Nanobody variants against a Natronoarchaeaceae thioredoxin-like protein, worked through one at a time

Target, a thiol-disulfide isomerase or thioredoxin from Natronoarchaeaceae (possibly one domain of it): MTVTLKDFYADWCGPCKTQDPILEEIEEEWEDRFDLEKVNVDEQQDIANEYQVRSLPTLIVENEDGIVERFVGVTQREDIEDALESAGA
Starting nanobody (VHH), 123 residues numbered sequentially along the chain: QVQLVESGGGLVQAGGSLRLSCAASESIFSGYAIGWFRQAPGPEREFVATILGSDGTTYYRNSVKGRFTISRDNAKNTVYLQMNNMKPEDTAVYYCAADRDGIALLPPGYDYWGQGTQVTVSS

Backbone model:
């Protein structure tokens, strides 16, 4: 099962910078169990629109079957890890 | 139904200033997030500035930070975008938008949009 965590952010988004170290810790510990895809909404507006992202930061956990979980706002490690496990990571 | 009307656009020389206004139909700006977006020739609306309804926090696109200021006058149900030291790349149609939930930063989160006002910066 291919599991992707999409991190929607912008360079002007202060709370997005709070989210970054949390994602870095998960990525380091979980290694190849999921793919982290960072989406700059100013550069990849089509992708942000496709996922109907309304605010920032937004995290979307998905697998081959579709979206498993969506988080809006700074999201803590435990919730992200639970969603990754639910997606099959 | 909230109606938004932009005004204040026009032609300005590089280095000049303009102030855009976004007037709302009622005193509902309290609590709403208000954003300014712009669209140059091309398909995408570019984020410019937002003022959140919850606490008045402001966000600015990095290329306009220090030059543009968003402000709100709740007594007049109006949000302003003061644009100083304007550059030719600021040329666009400027739109104001409102989010009743007070938190939107991106276009899909805004419930109401104005008609747009043209801003042209000549060099």
């Amino acid at each position: 099962m291919t599991v992707t965590l999409k991190d929607f952010y912008a360079d002007w988004c202060g709370p997005c910078k709070t989210q970054d170290p949390i994602l870095e810790e998960i990525e380091e510990e979980w290694e190849d169990r999921f793919d982290l895809e960072k989406v700059n909404v100013d550069e990849q507006q089509d992708i942000a629109n496709e996922y109907q992202v309304r605010s920032l930061p937004t995290l979307i956990v998905e697998n081959e079957d579709g979206i498993v979980e969506r988080f809006v706002g700074v999201t803590q490690r435990e919730d992200i890890e639970d969603a990754l496990e639910s997606a099959g990571a | 139904q909230v109606q938004l009307v932009e005004s204040g656009g026009g032609l300005v020389q590089a280095g000049g200033s303009l102030r855009l206004s976004c007037a709302a139909s009622e005193s509902i700006f309290s609590g709403y997030a208000i954003g300014w977006f712009r669209q140059a020739p091309g398909p995408e609306r570019e984020f410019v500035a937002t003022i959140l309804g919850s606490d008045g926090t402001t966000y600015y696109r990095n290329s306009v930070k220090g030059r543009f200021t968003i402000s709100r006058d709740n007594a007049k149900n109006t949000v302003y975008l003061q644009m100083n030291n304007m550059k030719p790349e600021d040329t666009a149609v400027y739109y104001c938008a409102a989010d009743r939930d007070g938190i939107a930063l991106l276009p899909p989160g805004y419930d109401y949009w104005g008609q747009g006002t043209q801003v042209t910066v000549s060099s």

All structures and binding effects here are computed; nothing was measured in the lab.

1. The first variant makes two changes, G31→T in CDR1 and P108→I in CDR3. It is predicted to boost binding, so both changes carry forward into the working design. Residue 31 has no steady contact with the target either as glycine or as threonine. Position 108 does change its role: the proline only grazes the target's N49, V53 and R54, while the isoleucine packs against the target's Q52 and R54. The likely reason is that isoleucine offers a larger, more flexible greasy surface. That points to 108 as the more visible contributor, but the two changes were made together, so the gain can't be assigned to either one.

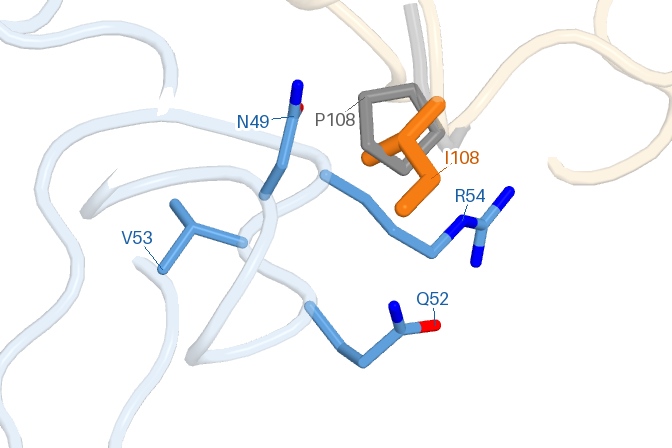
Close-up of P108→I, with the old side chain in gray, the new one in orange and the target's N49, Q52, V53 and R54 in blue. The close-ups each come from a single predicted structure, whose polar contacts are dashed; the discussion ignores those that don't recur across predictions.

2. Here D99→Y and A104→L are made together in CDR3. The variant is expected to be a much weaker binder, and the working design stays as it was. Before the changes, D99 forms a salt bridge with the target's R54, and A104 lightly touches the same arginine. Afterwards, the model can't place either new side chain reliably. Tyrosine has no negative charge to pair with R54, which probably accounts for part of the loss, though the bulkier leucine at 104 may also contribute.

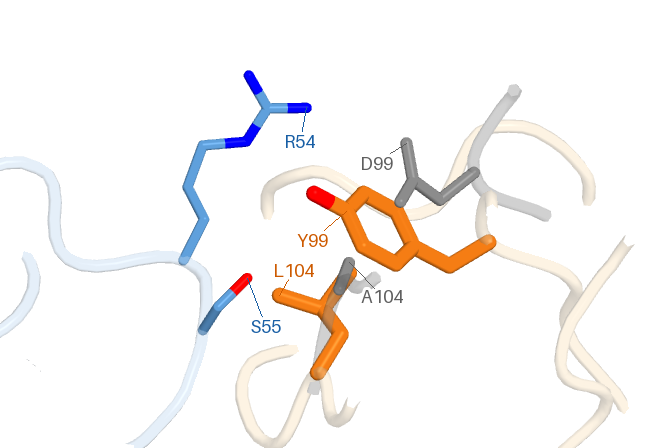
Close-up of D99→Y and A104→L near the target's R54 and S55.

3. This variant pairs A104→G with L105→F, again in CDR3. It ranks far lower in the predictions and is dropped. L105 starts out packed against the target's W12 and L56, and its backbone hydrogen-bonds to the backbone of R54. A104 makes only light contact with R54. No dependable position emerges for the new pair. Phenylalanine is also greasy, so a loss of hydrophobic character isn't the obvious culprit; its larger, rigid ring may simply fit less well where leucine sat. The glycine at 104 could matter too.

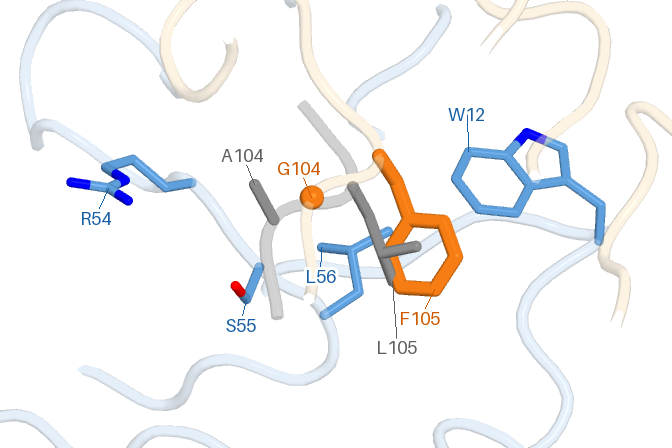
Close-up of L105→F and A104→G, with the target's W12, R54, S55 and L56.

4. D99→W is a single change, so it tests position 99 on its own. Predicted affinity decreases sharply, and the aspartate stays. In the working design, D99 makes a salt bridge with the target's R54. Tryptophan is large, aromatic and uncharged, so it can't replace that pairing, and the model gives it no settled place. The lost charge is the likeliest explanation, and it also fits the earlier variant with tyrosine here.

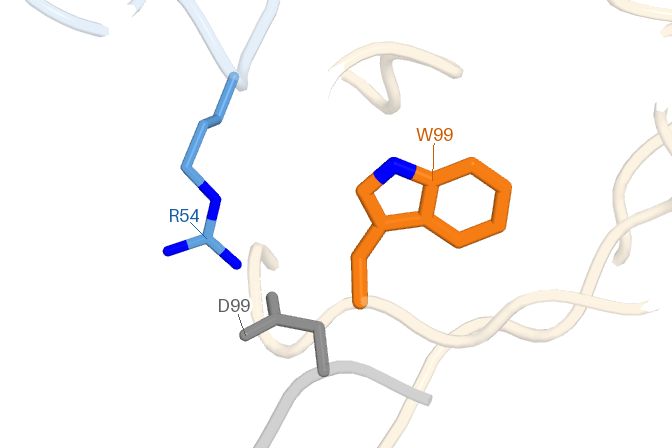
Close-up of D99→W beside the target's R54.

5. I103→Y is another single change in CDR3. It is predicted to be beneficial, and tyrosine joins the working design. The backbone at 103 hydrogen-bonds to the target's S55 both before and after. What is new is the side chain, which now packs on S55 where the isoleucine did not. Tyrosine's broad ring, with a polar hydroxyl at its tip, probably suits this mixed, partly polar patch better than a purely greasy side chain. Because nothing else changed, the predicted gain belongs to this position.

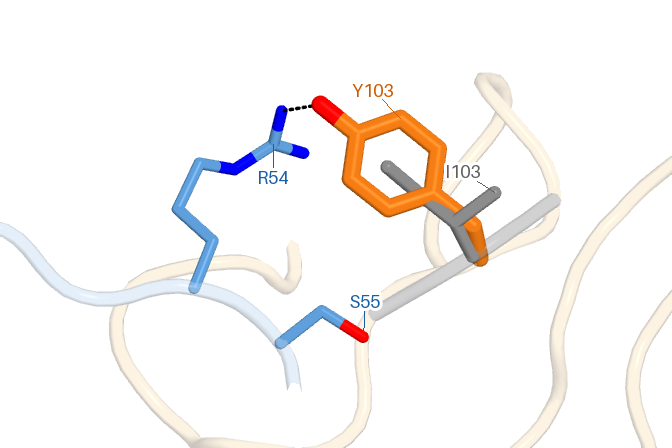
Close-up of I103→Y with the target's R54 and S55.

6. L105→H tests position 105 alone. The variant is predicted to bind far more weakly, so leucine is kept. L105 packs on the target's W12 and L56 while its backbone pairs with that of R54. Histidine is more polar, and probably a poorer partner for those two hydrophobic residues. Its modelled position is too uncertain to show which contacts survive.

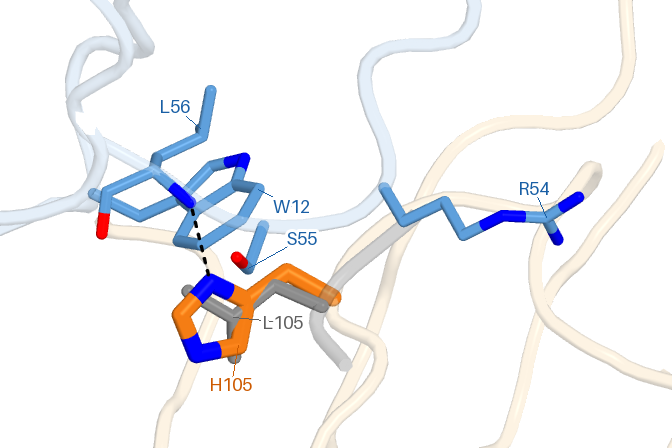
Close-up of L105→H, with the target's W12, R54, S55 and L56.

7. Two CDR3 changes arrive together: Y103→F and G109→E. The pair is expected to be strongly deleterious to binding, and neither change is kept. Y103 had been packing on the target's S55, with a hydrogen bond from its backbone, while G109 sat lightly against R54. Phenylalanine differs from tyrosine only by the missing hydroxyl, whereas glutamate adds a whole side chain where glycine had none. Crowding at 109 is therefore a plausible cause, but the pairing leaves the blame unsettled, and the new arrangement can't be modelled with confidence.

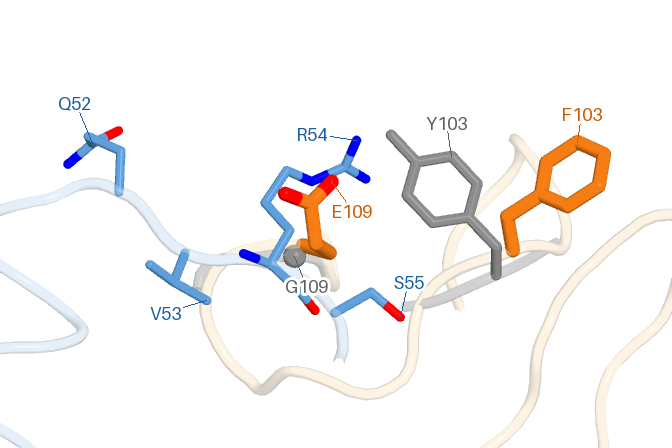
Close-up of Y103→F and G109→E, laid onto the earlier design's pose, with the target's Q52, V53, R54 and S55.

8. In this variant neighbouring leucines are swapped, L105→I and L106→F. It ranks far below the working design in the predictions, and both leucines remain. L105 covers the target's W12 and L56; L106 packs on V41, V53, R54 and L56. Both also form backbone-to-backbone hydrogen bonds with R54. The replacements are still hydrophobic, so the problem is more likely one of shape than of greasiness. With both altered and neither reliably placed, it isn't possible to say which matters more.

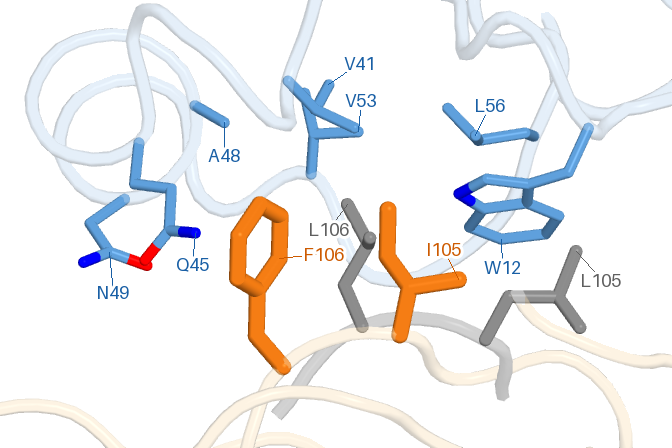
Close-up of L106→F and L105→I, with the target's W12, V41, Q45, A48, N49, V53 and L56.

9. L105→F returns, this time with I108→G. Predicted binding diminishes greatly, and the working design is unchanged. L105 contributes its packing on the target's W12 and L56, and I108 packs on Q52 and R54. Glycine has no side chain to supply that second contact, which probably hurts, but phenylalanine at 105 is altered at the same time. The model settles on no clear position for either.

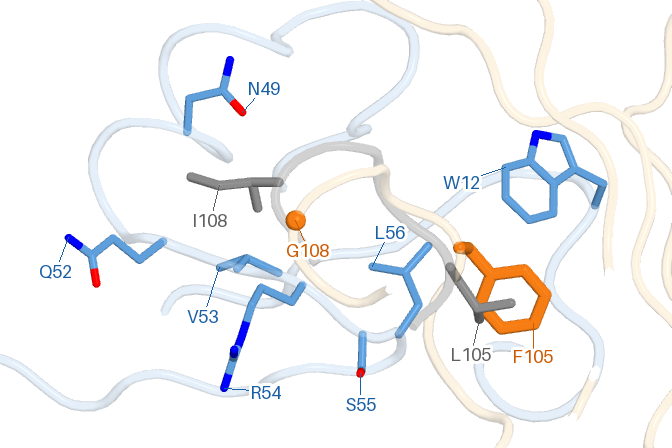
Close-up of L105→F and I108→G, with the target's W12, N49, Q52, V53, R54, S55 and L56.

10. The changes now are D101→P and G109→A. Together they are predicted to be markedly deleterious, and both are discarded. D101 has no steady contact with the target at this stage, and G109 only brushes R54, so the lost contacts say little about so large a drop. One possibility is that proline, which restricts the backbone, disturbs the shape of the CDR3 loop. Even alanine's small methyl group at 109 can't be ruled out as a contributor, since the two were never separated.

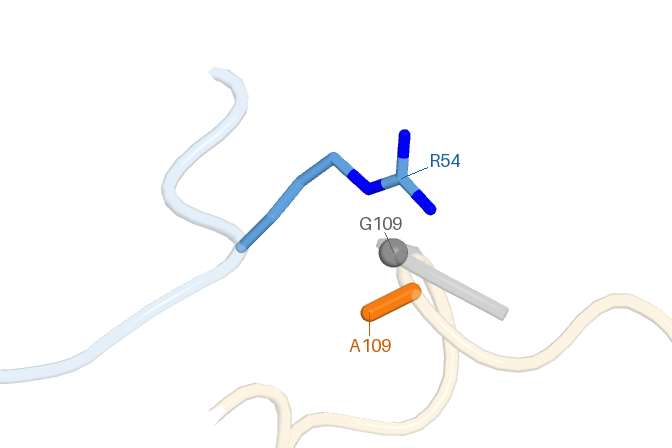
Close-up of G109→A beside the target's R54.

11. Y59→R in CDR2 is combined with G109→L in CDR3. This variant is expected to be a far weaker binder, and the working design holds its place. Y59 packs on the target's W12 and P15, and G109 touches R54 lightly. Arginine swaps an aromatic ring for a long, positively charged chain, probably a poorer match for W12 and P15. Leucine also adds bulk at 109, so the loss is shared between two suspects, and neither can be placed confidently.

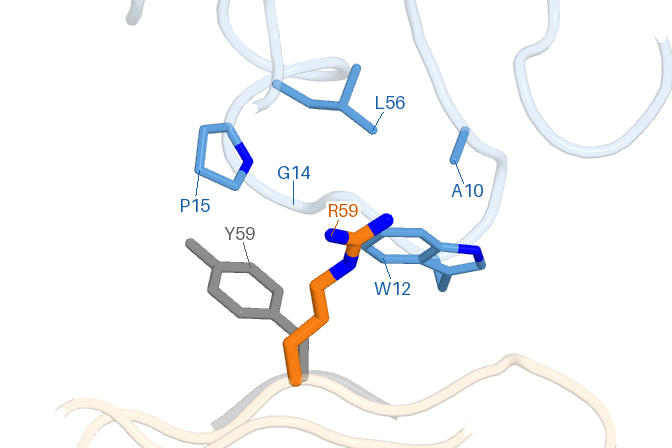
Close-up of Y59→R, laid onto the earlier design's pose, with the target's A10, W12, G14, P15 and L56.

12. D99→Y comes back alongside Y103→K. Predicted affinity falls heavily, and neither change goes forward. In the current model D99 no longer holds a steady contact, although it bridged to the target's R54 earlier. Y103 packs on S55 and keeps its backbone hydrogen bond there. Lysine brings a positive charge close to R54, which is also positive, so repulsion is a reasonable guess. The uncertain placement of the new residues, and the second change, keep it a guess.

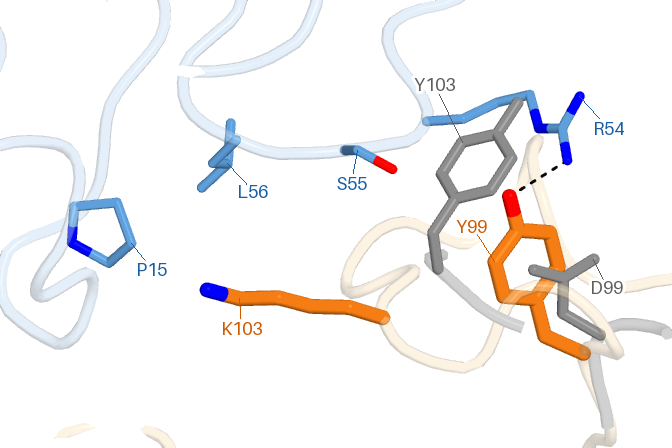
Close-up of Y103→K and D99→Y, with the target's P15, R54, S55 and L56.

13. This variant joins Y59→G with D101→L. It is predicted to diminish binding severely, and the original residues stay. Y59 provides packing on the target's W12 and P15; D101 makes no steady contact. Glycine removes the tyrosine side chain altogether, so losing that packing is the most direct explanation available. Still, D101→L was present too, and the resulting pose is unclear.

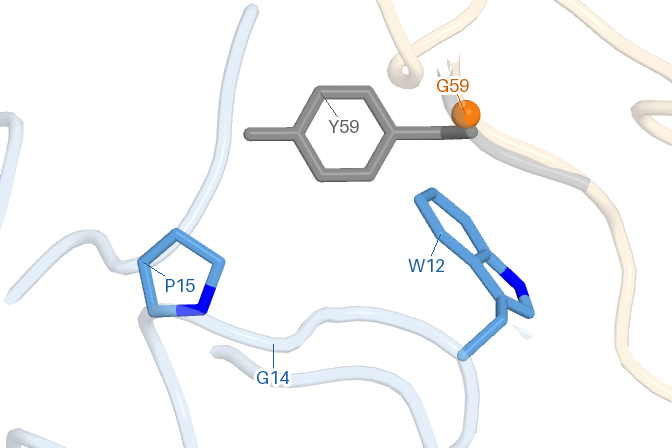
Close-up of Y59→G, laid onto the earlier design's pose, with the target's W12, G14 and P15.

14. D55→G in CDR2 and Y110→F in CDR3 are made together. The variant ranks higher in the predictions, and both changes enter the working design. Neither position has a steady contact with the target before or after, so the contacts don't explain the improvement. An indirect effect on the nanobody's own loops is possible, but nothing here shows it, or which change is responsible.

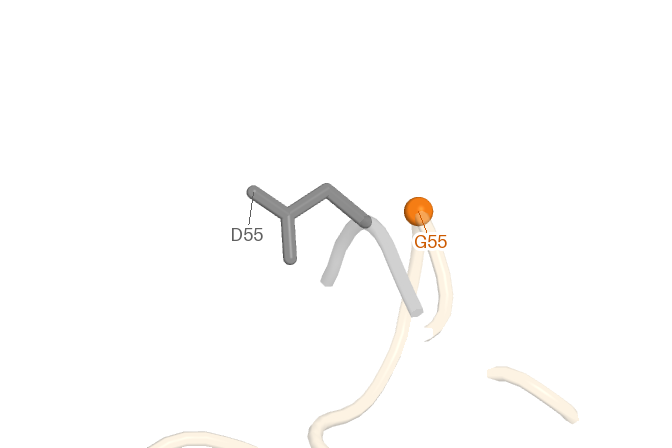
Close-up of D55→G, with no target residue near enough to be drawn.

15. L106→I is a single change between two hydrophobic side chains of equal size. Even so, the predicted loss of binding is large, and leucine is retained. This time the model does place the new residue. Isoleucine still packs on the target's V41, V53 and R54 and keeps the backbone pairing with R54, but it loses contact with L56. Its different branching probably fits this spot less well. One missing contact seems a thin explanation for so big a drop, so something more may be involved.

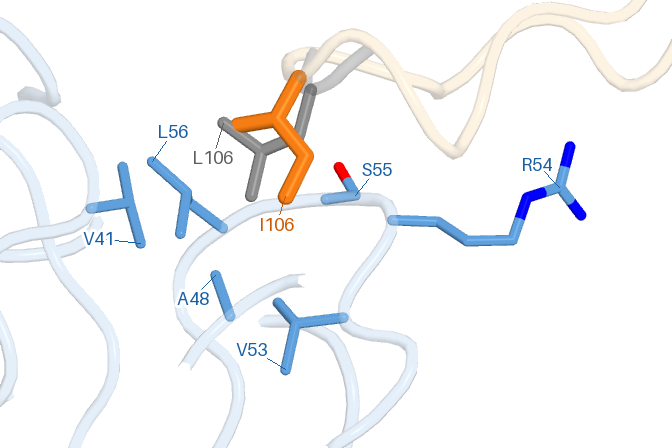
Close-up of L106→I, with the target's V41, A48, V53, R54, S55 and L56.

16. Y103→M and G109→S change two CDR3 positions at once. The variant is expected to bind much more weakly, and is set aside. In the present working design, Y103 has a hydrogen bond to the target's R54 as well as its packing and backbone hydrogen bond at S55, and the backbone of G109 also hydrogen-bonds to R54. Methionine has no hydroxyl and no aromatic ring, so it is likely a poor stand-in for tyrosine. Serine at 109 may be equally to blame, and neither newcomer has a trustworthy position.

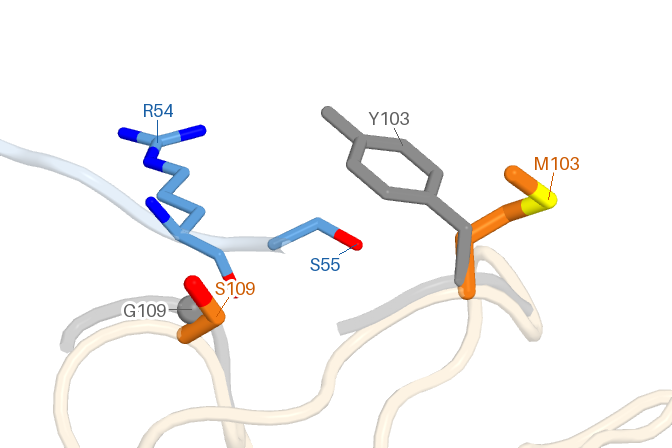
Close-up of Y103→M and G109→S, with the target's R54 and S55.

17. G109→Q finally isolates position 109. On its own it is predicted to be strongly deleterious, so glycine stays. The glycine's backbone hydrogen-bonds to the target's R54. Glutamine adds a long polar side chain, and the model finds no dependable arrangement for it. Lack of room is the simplest inference, and it agrees with the poor showing of every paired variant that altered this glycine.

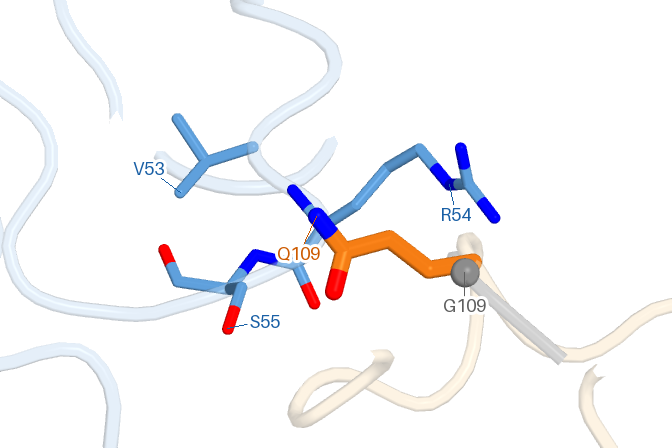
Close-up of G109→Q, laid onto the earlier design's pose, with the target's V53, R54 and S55.

18. L105→Y is tried together with I108→G. Computed binding drops far below that of the working design, which stays in place. L105 packs on the target's W12 and L56 and pairs with R54 through its backbone; I108 packs on Q52 and R54. Tyrosine is bulkier than leucine and carries a polar hydroxyl, so it may suit the hydrophobic spot less well. Glycine at 108 gives up a side chain at the same time, and the outcome doesn't separate the two.

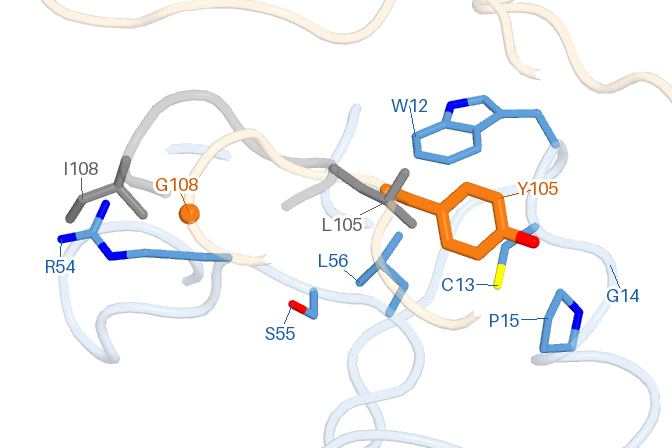
Close-up of L105→Y and I108→G, with the target's W12, C13, G14, P15, R54, S55 and L56.

19. The changes here are A104→G and I108→G. Predicted affinity decreases greatly, and neither is adopted. A104 lightly touches the target's R54 and S55, while I108 packs on Q52 and R54. Removing the isoleucine side chain probably costs more contact than trimming alanine, but two added glycines could also loosen the loop, and the model can't place the result securely.

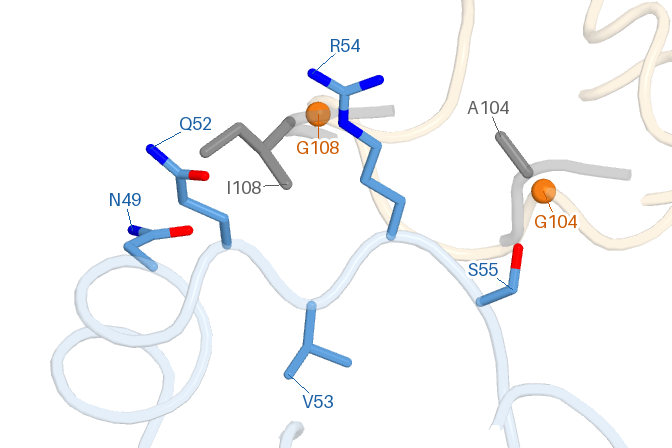
Close-up of I108→G and A104→G, with the target's N49, Q52, V53, R54 and S55.

The best design is therefore the one that stood after variant 14. It differs from the start by G31→T, D55→G, I103→Y, P108→I and Y110→F, and is predicted to be a far stronger binder than the starting nanobody, with moderate confidence in the modelled interface: QVQLVESGGGLVQAGGSLRLSCAASESIFSTYAIGWFRQAPGPEREFVATILGSGGTTYYRNSVKGRFTISRDNAKNTVYLQMNNMKPEDTAVYYCAADRDGYALLPIGFDYWGQGTQVTVSS

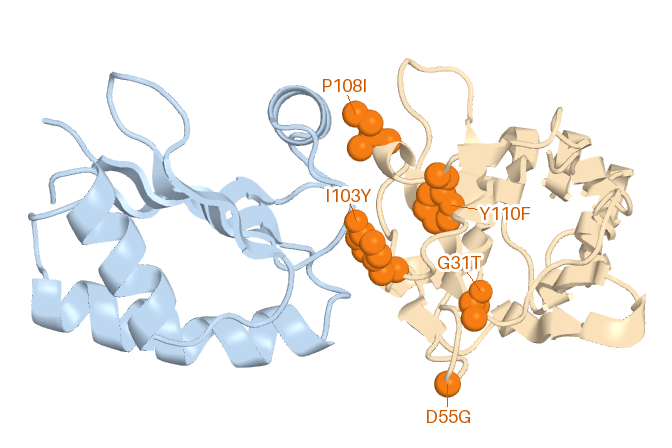
The whole final complex, with the target in pale blue, the binder in pale orange and the side chains that differ from the start as orange spheres.

What this target wants from a binder, as far as the predictions go, is a CDR3 that pairs closely with R54 and covers the greasy surface around it. Leucine is favored at 105, against the target's W12 and L56, and at 106, against V41, V53, R54 and L56. Histidine at 105 and isoleucine at 106 each fail alone, so neither polarity nor a change of branching seems welcome; the aromatic replacements were tried only in pairs.

Position 103 favors tyrosine, which reaches S55 and R54. Its gain over isoleucine is isolated, while the losses with phenylalanine, lysine and methionine are not. Position 99 favors a negative charge facing R54, and tryptophan alone there is costly. D101 also bridges to R54 in the final model, though its replacements were never tested singly. Position 109 favors glycine: glutamine fails by itself, and every other side chain tried there sits in a losing pair.

Isoleucine at 108 and tyrosine at 59, which packs on W12 and P15, look useful, but the evidence for both comes only from combined changes. F47 also packs on W12 and was never varied. The predictions favor avoiding added bulk at 109, lost charge at 99 and any casual swap of the two leucines. The benefit of D55→G with Y110→F is a reminder that some predicted gains come without any visible contact to explain them.